Scientist: The target is an Enterococcus ABC superfamily ATP binding cassette transporter, ABC protein.

Target sequence: MNQHDSLISFSGFTVLIGSKAEQQVIFTEIKAQLLASERTDLMIVQKNWPFFPYLNLKEQVFLDIPEKQKKAKQEQAQDKLMIDSSLLKKSVSELSTYERIKLQLMHAILADKNKLIIEDPIDDLSIIEIQDLLTNLCDLVNDHSFSILLLTHDLSIAESPYVTDCKEAS

Starting minibinder: MSSSSSSSRSEELEEFIEEIMEELEEEYGEFSPLIAEALYAFFEELIFYFSPKNLLKQFRRAKKNDDKFERFIEHIEEYAEELEKQ

A model of the two together, with the target as the first chain:
């Protein structure tokens, strides 16, 4: 029985602080716990979102979304995340890291996946993008009943007034 | 005989991969173990986001279209190449 029995059980806006090497080990363990679980309400958010090679971005973002719900949920998610429809028309190779993260957040809203575990994104985002991301995550927690576990090596993120709880990898 | 499937994600993935491999082997014959491993690795990443039912549907749609199936197989071969580097 490992000492990290439930890395996939968290509430509010929780930050897990660790070195980059510790974060890689923990993210691997998180994936293992998800594979062993029956949970369907939890989604990971990775810097590199795997894609079906023959689907365009919109088709992948809307995969698993019932047709009757698409229009209303699309408008809500795009407004919330400030996603312009032109983003959905880009090719995968044109996406920035932050755009990949936003599309995954969009999918989570559409698919009612209200528990998110987010791979440490900090080294690949600008300061403005980090501030925008933290604001969006806070709003999802406070206004839409999301629970979020954000992995990071940056202690200043843990000091944000939006963070509910902070855990250390070791 | 519907089981209300309280199955783990890994159990669903194993069943899904088994079904895909049976369909591919019936049509195309035996695959190398590396290609089977690459299929597993590819779909293992996607199951964190999408249901096995819809992944199977997408796979079957790709099989019906020669261009899509060629692109899918090329992508799996790229995955296999990356696995060999590990």
């Amino acid at each position: 029985m490992n000492q990290h029995d439930s890395l996939i059980s968290f509430s509010g806006f929780t930050v897990l602080i660790g070195s980059k090497a510790e974060q890689q080990v923990i993210f691997t363990e998180i994936k293992a716990q998800l594979l062993a679980s029956e949970r369907t309400d939890l989604m990971i958010v990775q810097k590199n979102w795997p894609f079906f090679p023959y689907l365009n971005l919109k088709e992948q973002v809307f995969l698993d979304i019932p047709e009757k719900q698409k229009k209303a949920k699309q408008e809500q998610a795009q407004d919330k995340l400030m996603i312009d429809s032109s983003l959905l028309k880009k090719s995968v190779s044109e996406l920035s890291t932050y755009e990949r993260i936003k599309l995954q957040l969009m999918h989570a809203i559409l698919a009612d996946k209200n528990k998110l575990i987010i791979e440490d994104p900090i080294d690949d985002l600008s300061i403005i993008e980090i501030q925008d991301l933290l604001t969006n995550l806070c709003d999802l927690v406070n206004d839409h009943s999301f629970s979020i576990l954000l992995l990071t090596h940056d202690l200043s993120i843990a000091e944000s007034p939006y963070v509910t709880d902070c855990k250390e990898a070791s | 005989m519907s089981s209300s499937s309280s199955s783990s994600r890994s159990e669903e993935l194993e069943e899904f991969i088994e079904e895909i491999m049976e369909e591919l082997e019936e049509e195309y014959g035996e695959f190398s173990p590396l290609i089977a491993e690459a299929l597993y690795a590819f779909f293992e990443e996607l199951i964190f986001y999408f249901s096995p039912k819809n992944l199977l549907k997408q796979f079957r749609r790709a099989k019906k279209n020669d261009d899509k199936f060629e692109r899918f197989i090329e992508h799996i071969e790229e995955y296999a190449e990356e696995l060999e580097k590990q």

All structures and binding effects here are predicted from modelled interfaces, not measured.

Scientist: The first step is R9D, in the binder's first helix. R9 lies against target L35, hydrogen-bonds to the backbone of L35, S37 and R39, and sits near the like-charged K113. What happens?

Colleague: The design is predicted to bind worse. Aspartate removes the like-charge pairing but keeps only the backbone bond to target L35. It is probably too short to replace arginine's other contacts.

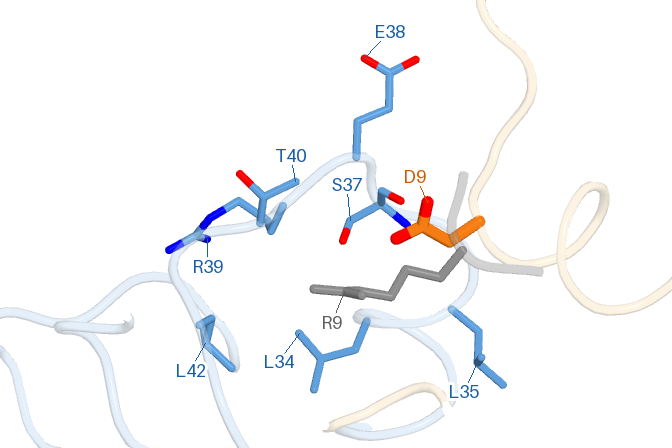
R9D beside target L35, S37 and R39, with the old side chain gray, the new one orange and target residues blue. Only one of the repeated predictions is pictured each time, with dashes for its possible hydrogen bonds; the text goes by what most predictions agree on, which may be fewer bonds.

Scientist: What about F72W in helix 4, where the phenylalanine rests on target Y54?

Colleague: Predicted affinity decreases. Tryptophan reaches target P53 as well, but binder E45 and Y49 lose hydrogen bonds to target Q46 and Q104. The larger ring may shift how the binder sits.

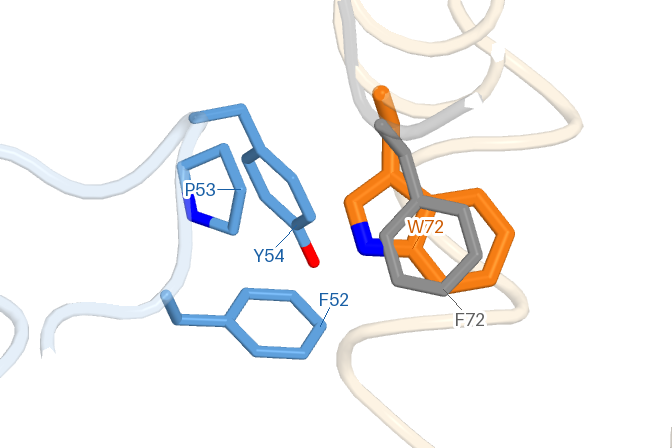
F72W with target F52, P53 and Y54.

Scientist: Binder N54, in helix 3, touches and hydrogen-bonds to target D64. How does N54Y fare?

Colleague: Predicted binding is weaker. Tyrosine still touches D64 but forms no hydrogen bond, suggesting that a small amide suits this carboxylate better.

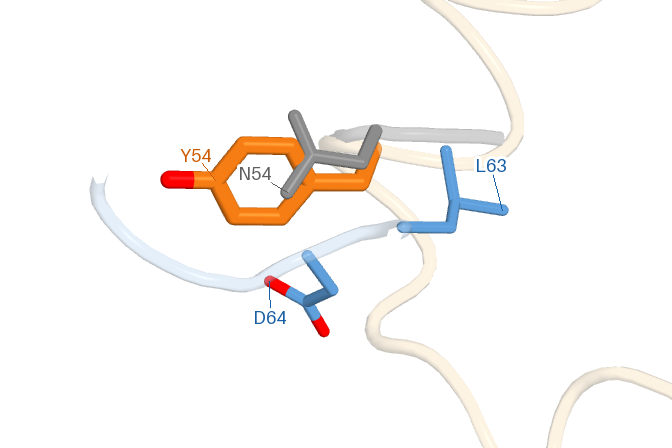
N54Y near target L63 and D64.

Scientist: F42N/E44D changes helix 2, where F42 lies on target F52 and E44 on target L35. What is the effect?

Colleague: The design is far less likely to bind, by the model. Neither new residue holds a steady contact. Shorter polar side chains presumably leave these hydrophobic spots uncovered, though the mutations' shares can't be separated.

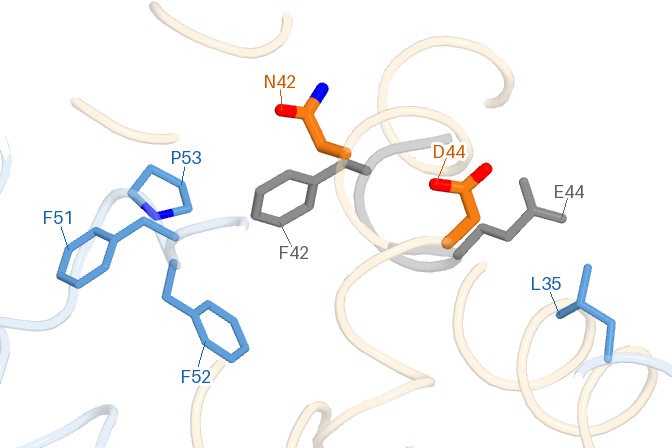
F42N/E44D with target L35, F51, F52 and P53.

Scientist: And S8L? That serine, in the loop before helix 1, touches target A36.

Colleague: Predicted affinity is about the same. Leucine touches target S37 instead, apparently an even trade. The starting design remains the running best.

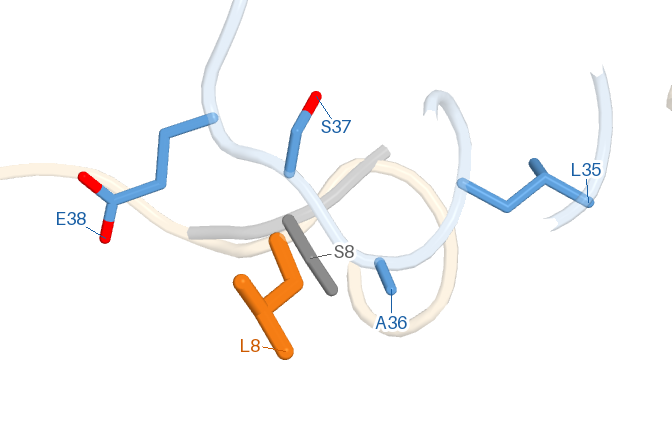
S8L near target A36 and S37.

Scientist: R9K/F48L pairs position 9, with its hold on target L35, S37 and R39, with helix 2's F48, which contacts target K31, L34, L35 and I44. What follows?

Colleague: This is predicted to bind better and becomes the running best. Lysine keeps arginine's hydrogen bonds and packing without the close approach to target K113. Leucine retains target K31 and L35, while binder Y49 trades its bond to Q104 for one to the target's I44 backbone. Reduced repulsion, a better fit or both could be responsible.

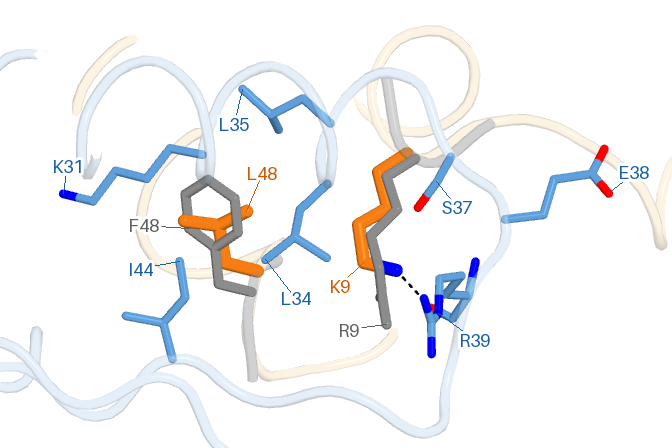
R9K/F48L with target K31, L34, L35, S37, R39 and I44.

Scientist: On that background, what does E45K/N54D do? Binder E45 forms a salt bridge with target K31, hydrogen-bonds to Q46 and touches P50, while binder N54 bonds to target D64.

Colleague: It is predicted to bind more weakly. Lysine keeps only the P50 contact, and aspartate, although bonded to D64's backbone, puts negative charge beside negative charge. Both charge changes look unfavorable.

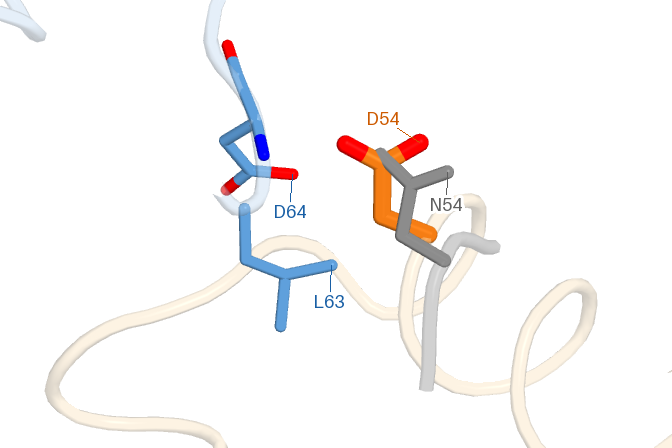
N54D beside target L63 and D64.

Scientist: Binder A62, in helix 3, sits against target Y54. How about A62N?

Colleague: Predicted binding is essentially unchanged. Asparagine touches the same tyrosine, and gains and losses elsewhere seem to cancel. Alanine stays.

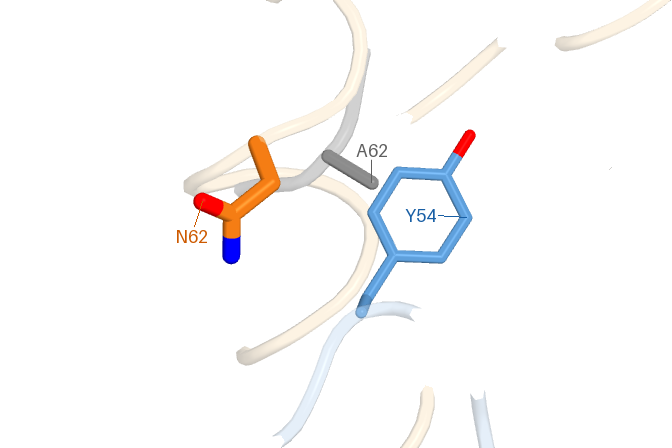
A62N next to target Y54.

Scientist: In the running best, binder L55 contacts target F52 and binder F72 contacts target P53. What comes of L55Y/F72M?

Colleague: The model finds it about equally likely to bind, so neither mutation is kept. Both replacements hold the same partners, suggesting some latitude in which side chains cover this patch.

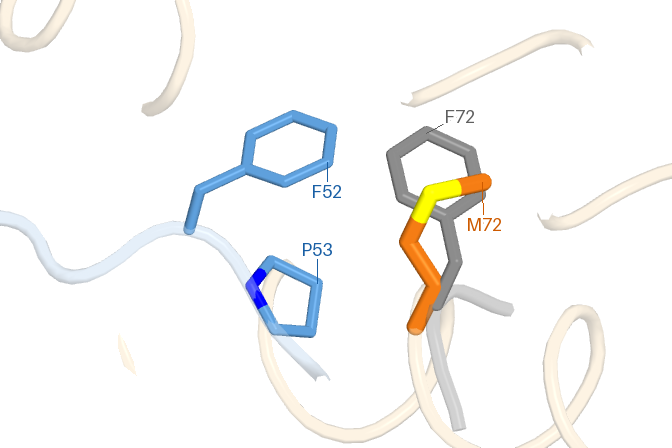
F72M with target F52 and P53.

Scientist: What about S10W in helix 1? The serine hydrogen-bonds to the backbone of target L35, through its own backbone and its side chain.

Colleague: Predicted affinity decreases. Tryptophan lies against target L35 and A36 and keeps the backbone pairing, but loses the side-chain bond. The added bulk apparently doesn't compensate.

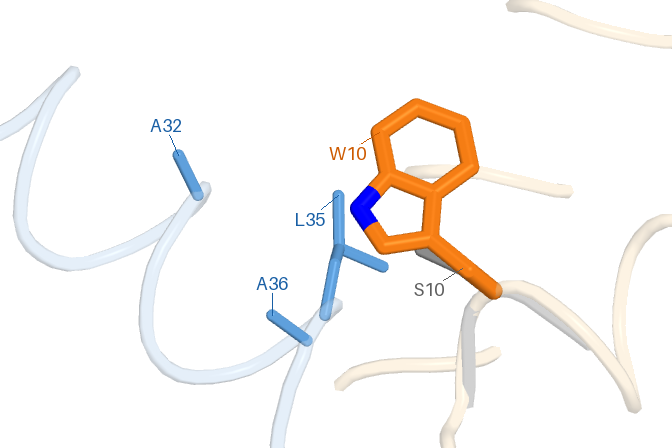
S10W near target A32, L35 and A36.

Scientist: Binder L46, in helix 2, rests on target P50 and F52. How does L46M compare?

Colleague: It is predicted to bind more tightly and becomes the running best. Methionine has the same partners, while binder F42 gains target F51 and binder R61 forms a salt bridge with target E59. The flexible, unbranched chain may let the surfaces settle together.

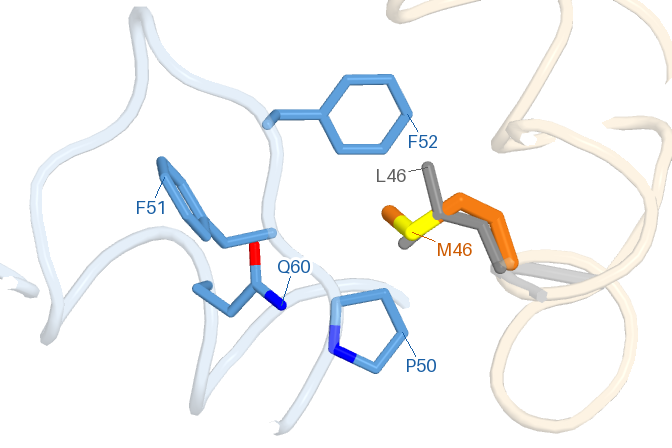
L46M with target P50, F51 and F52.

Scientist: Next is F50K/N54W. Binder F50, in the loop after helix 2, contacts target Q60, L63 and H107. Binder N54 now touches target L63 and D64, bonding to the latter. What is predicted?

Colleague: Predicted binding is weaker. Lysine makes only a hydrogen bond to the target's Q60 backbone. Tryptophan reaches target F52, L55 and L63 but leaves D64, and binder S51 also loses its bonds to D64. Losing the phenyl ring's packing, the polar network or both could explain it.

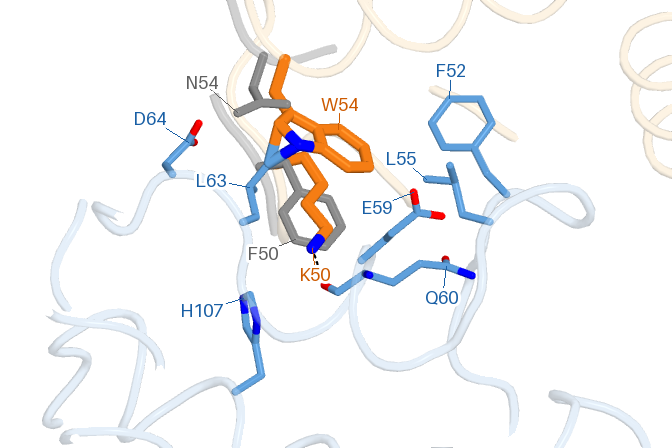
F50K/N54W with target F52, L55, Q60, L63, D64 and H107.

Scientist: And F50I/S51R? F50 has those same partners, and its loop neighbor S51 hydrogen-bonds to target D64 through both backbone and side chain.

Colleague: The pair is predicted to bind worse. Arginine forms a salt bridge with D64, but isoleucine, touching target L63 and D64, misses Q60 and H107. The new charge pair seems not to offset the lost packing, though either mutation could be at fault.

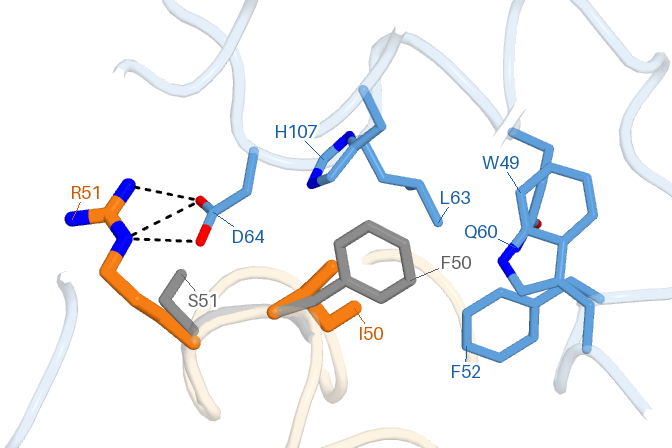
F50I/S51R with target Q60, L63, D64 and H107.

Scientist: M46V/F50S alters the methionine on target P50 and F52 and the phenylalanine on target Q60, L63 and H107. How does it do?

Colleague: It is less likely to bind, by the model. Valine keeps F52 but loses P50. Serine keeps L63 and bonds to target D64, yet loses Q60 and H107. Both are probably too small to span these surfaces.

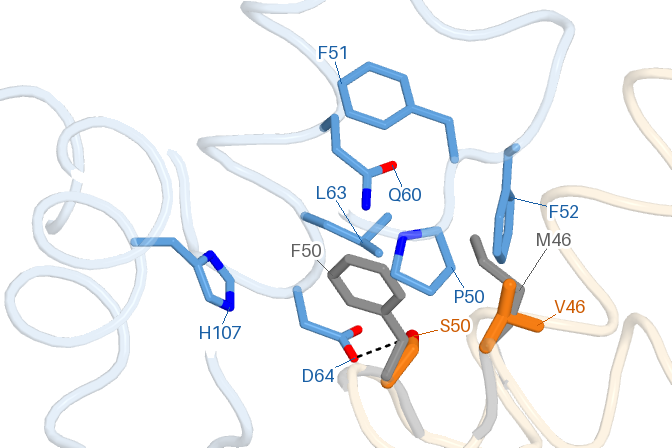
M46V/F50S with target P50, F52, Q60, L63, D64 and H107.

Scientist: What about Y49N? This helix 2 tyrosine contacts target M43, I44, W49 and P50, and hydrogen-bonds to Q46 and the I44 backbone.

Colleague: Predicted affinity increases, making this the running best. Asparagine keeps target M43 and I44, including the backbone bond, and gives up the rest. Binder S10, F42 and E45 gain packing on target L35, P50 and K31 respectively, while some other contacts disappear. A smaller residue may ease the fit, but the contacts don't clearly explain the gain.

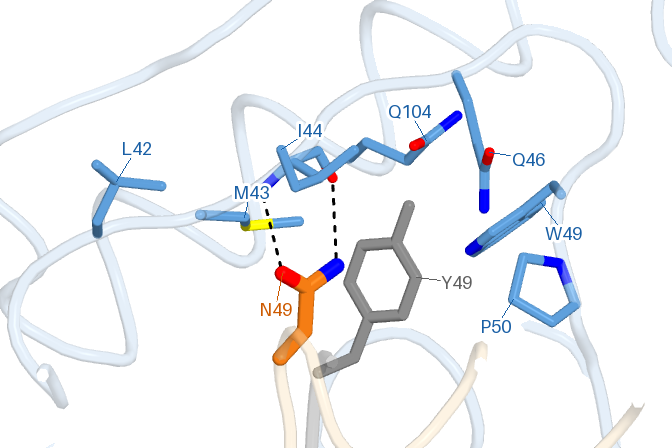
Y49N with target M43, I44, Q46, W49 and P50.

Scientist: Which design is best overall?

Colleague: The one carrying R9K/L46M/F48L/Y49N. It is predicted to bind far better than the start, and its modelled interface is confident.

Final sequence: MSSSSSSSKSEELEEFIEEIMEELEEEYGEFSPLIAEALYAFFEEMILNFSPKNLLKQFRRAKKNDDKFERFIEHIEEYAEELEKQ

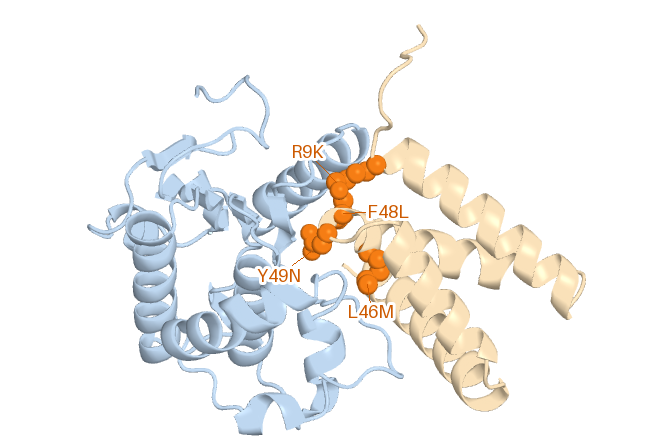
The final complex, with the target pale blue, the binder pale orange and side chains that differ from the start as orange spheres.

Scientist: So what does this target want from a binder?

Colleague: The predictions favor hydrophobic cover over the target's P50 to Y54 loop, supplied by binder F42, F43, M46, L55 and F72, with methionine preferred to leucine at 46. Around target L35, they favor a long side chain at binder position 9, serine at 10, glutamate at 44 and leucine at 48, although K9 and L48 only appear together.

Among polar contacts, they favor binder E45 opposite target K31, the compact N49 at the target's I44 backbone, and the small, neutral S51 and N54 beside target D64. Phenylalanine also looks preferable at binder position 50, against target L63 and H107, though every replacement there comes with a second mutation.

The predictions argue against shortening binder positions 42 and 44 together, placing like charges near target K31 and D64, and putting aspartate at binder position 9. They also disfavor tryptophan at binder positions 10 and 72 and large aromatics at 54, even where these add contacts.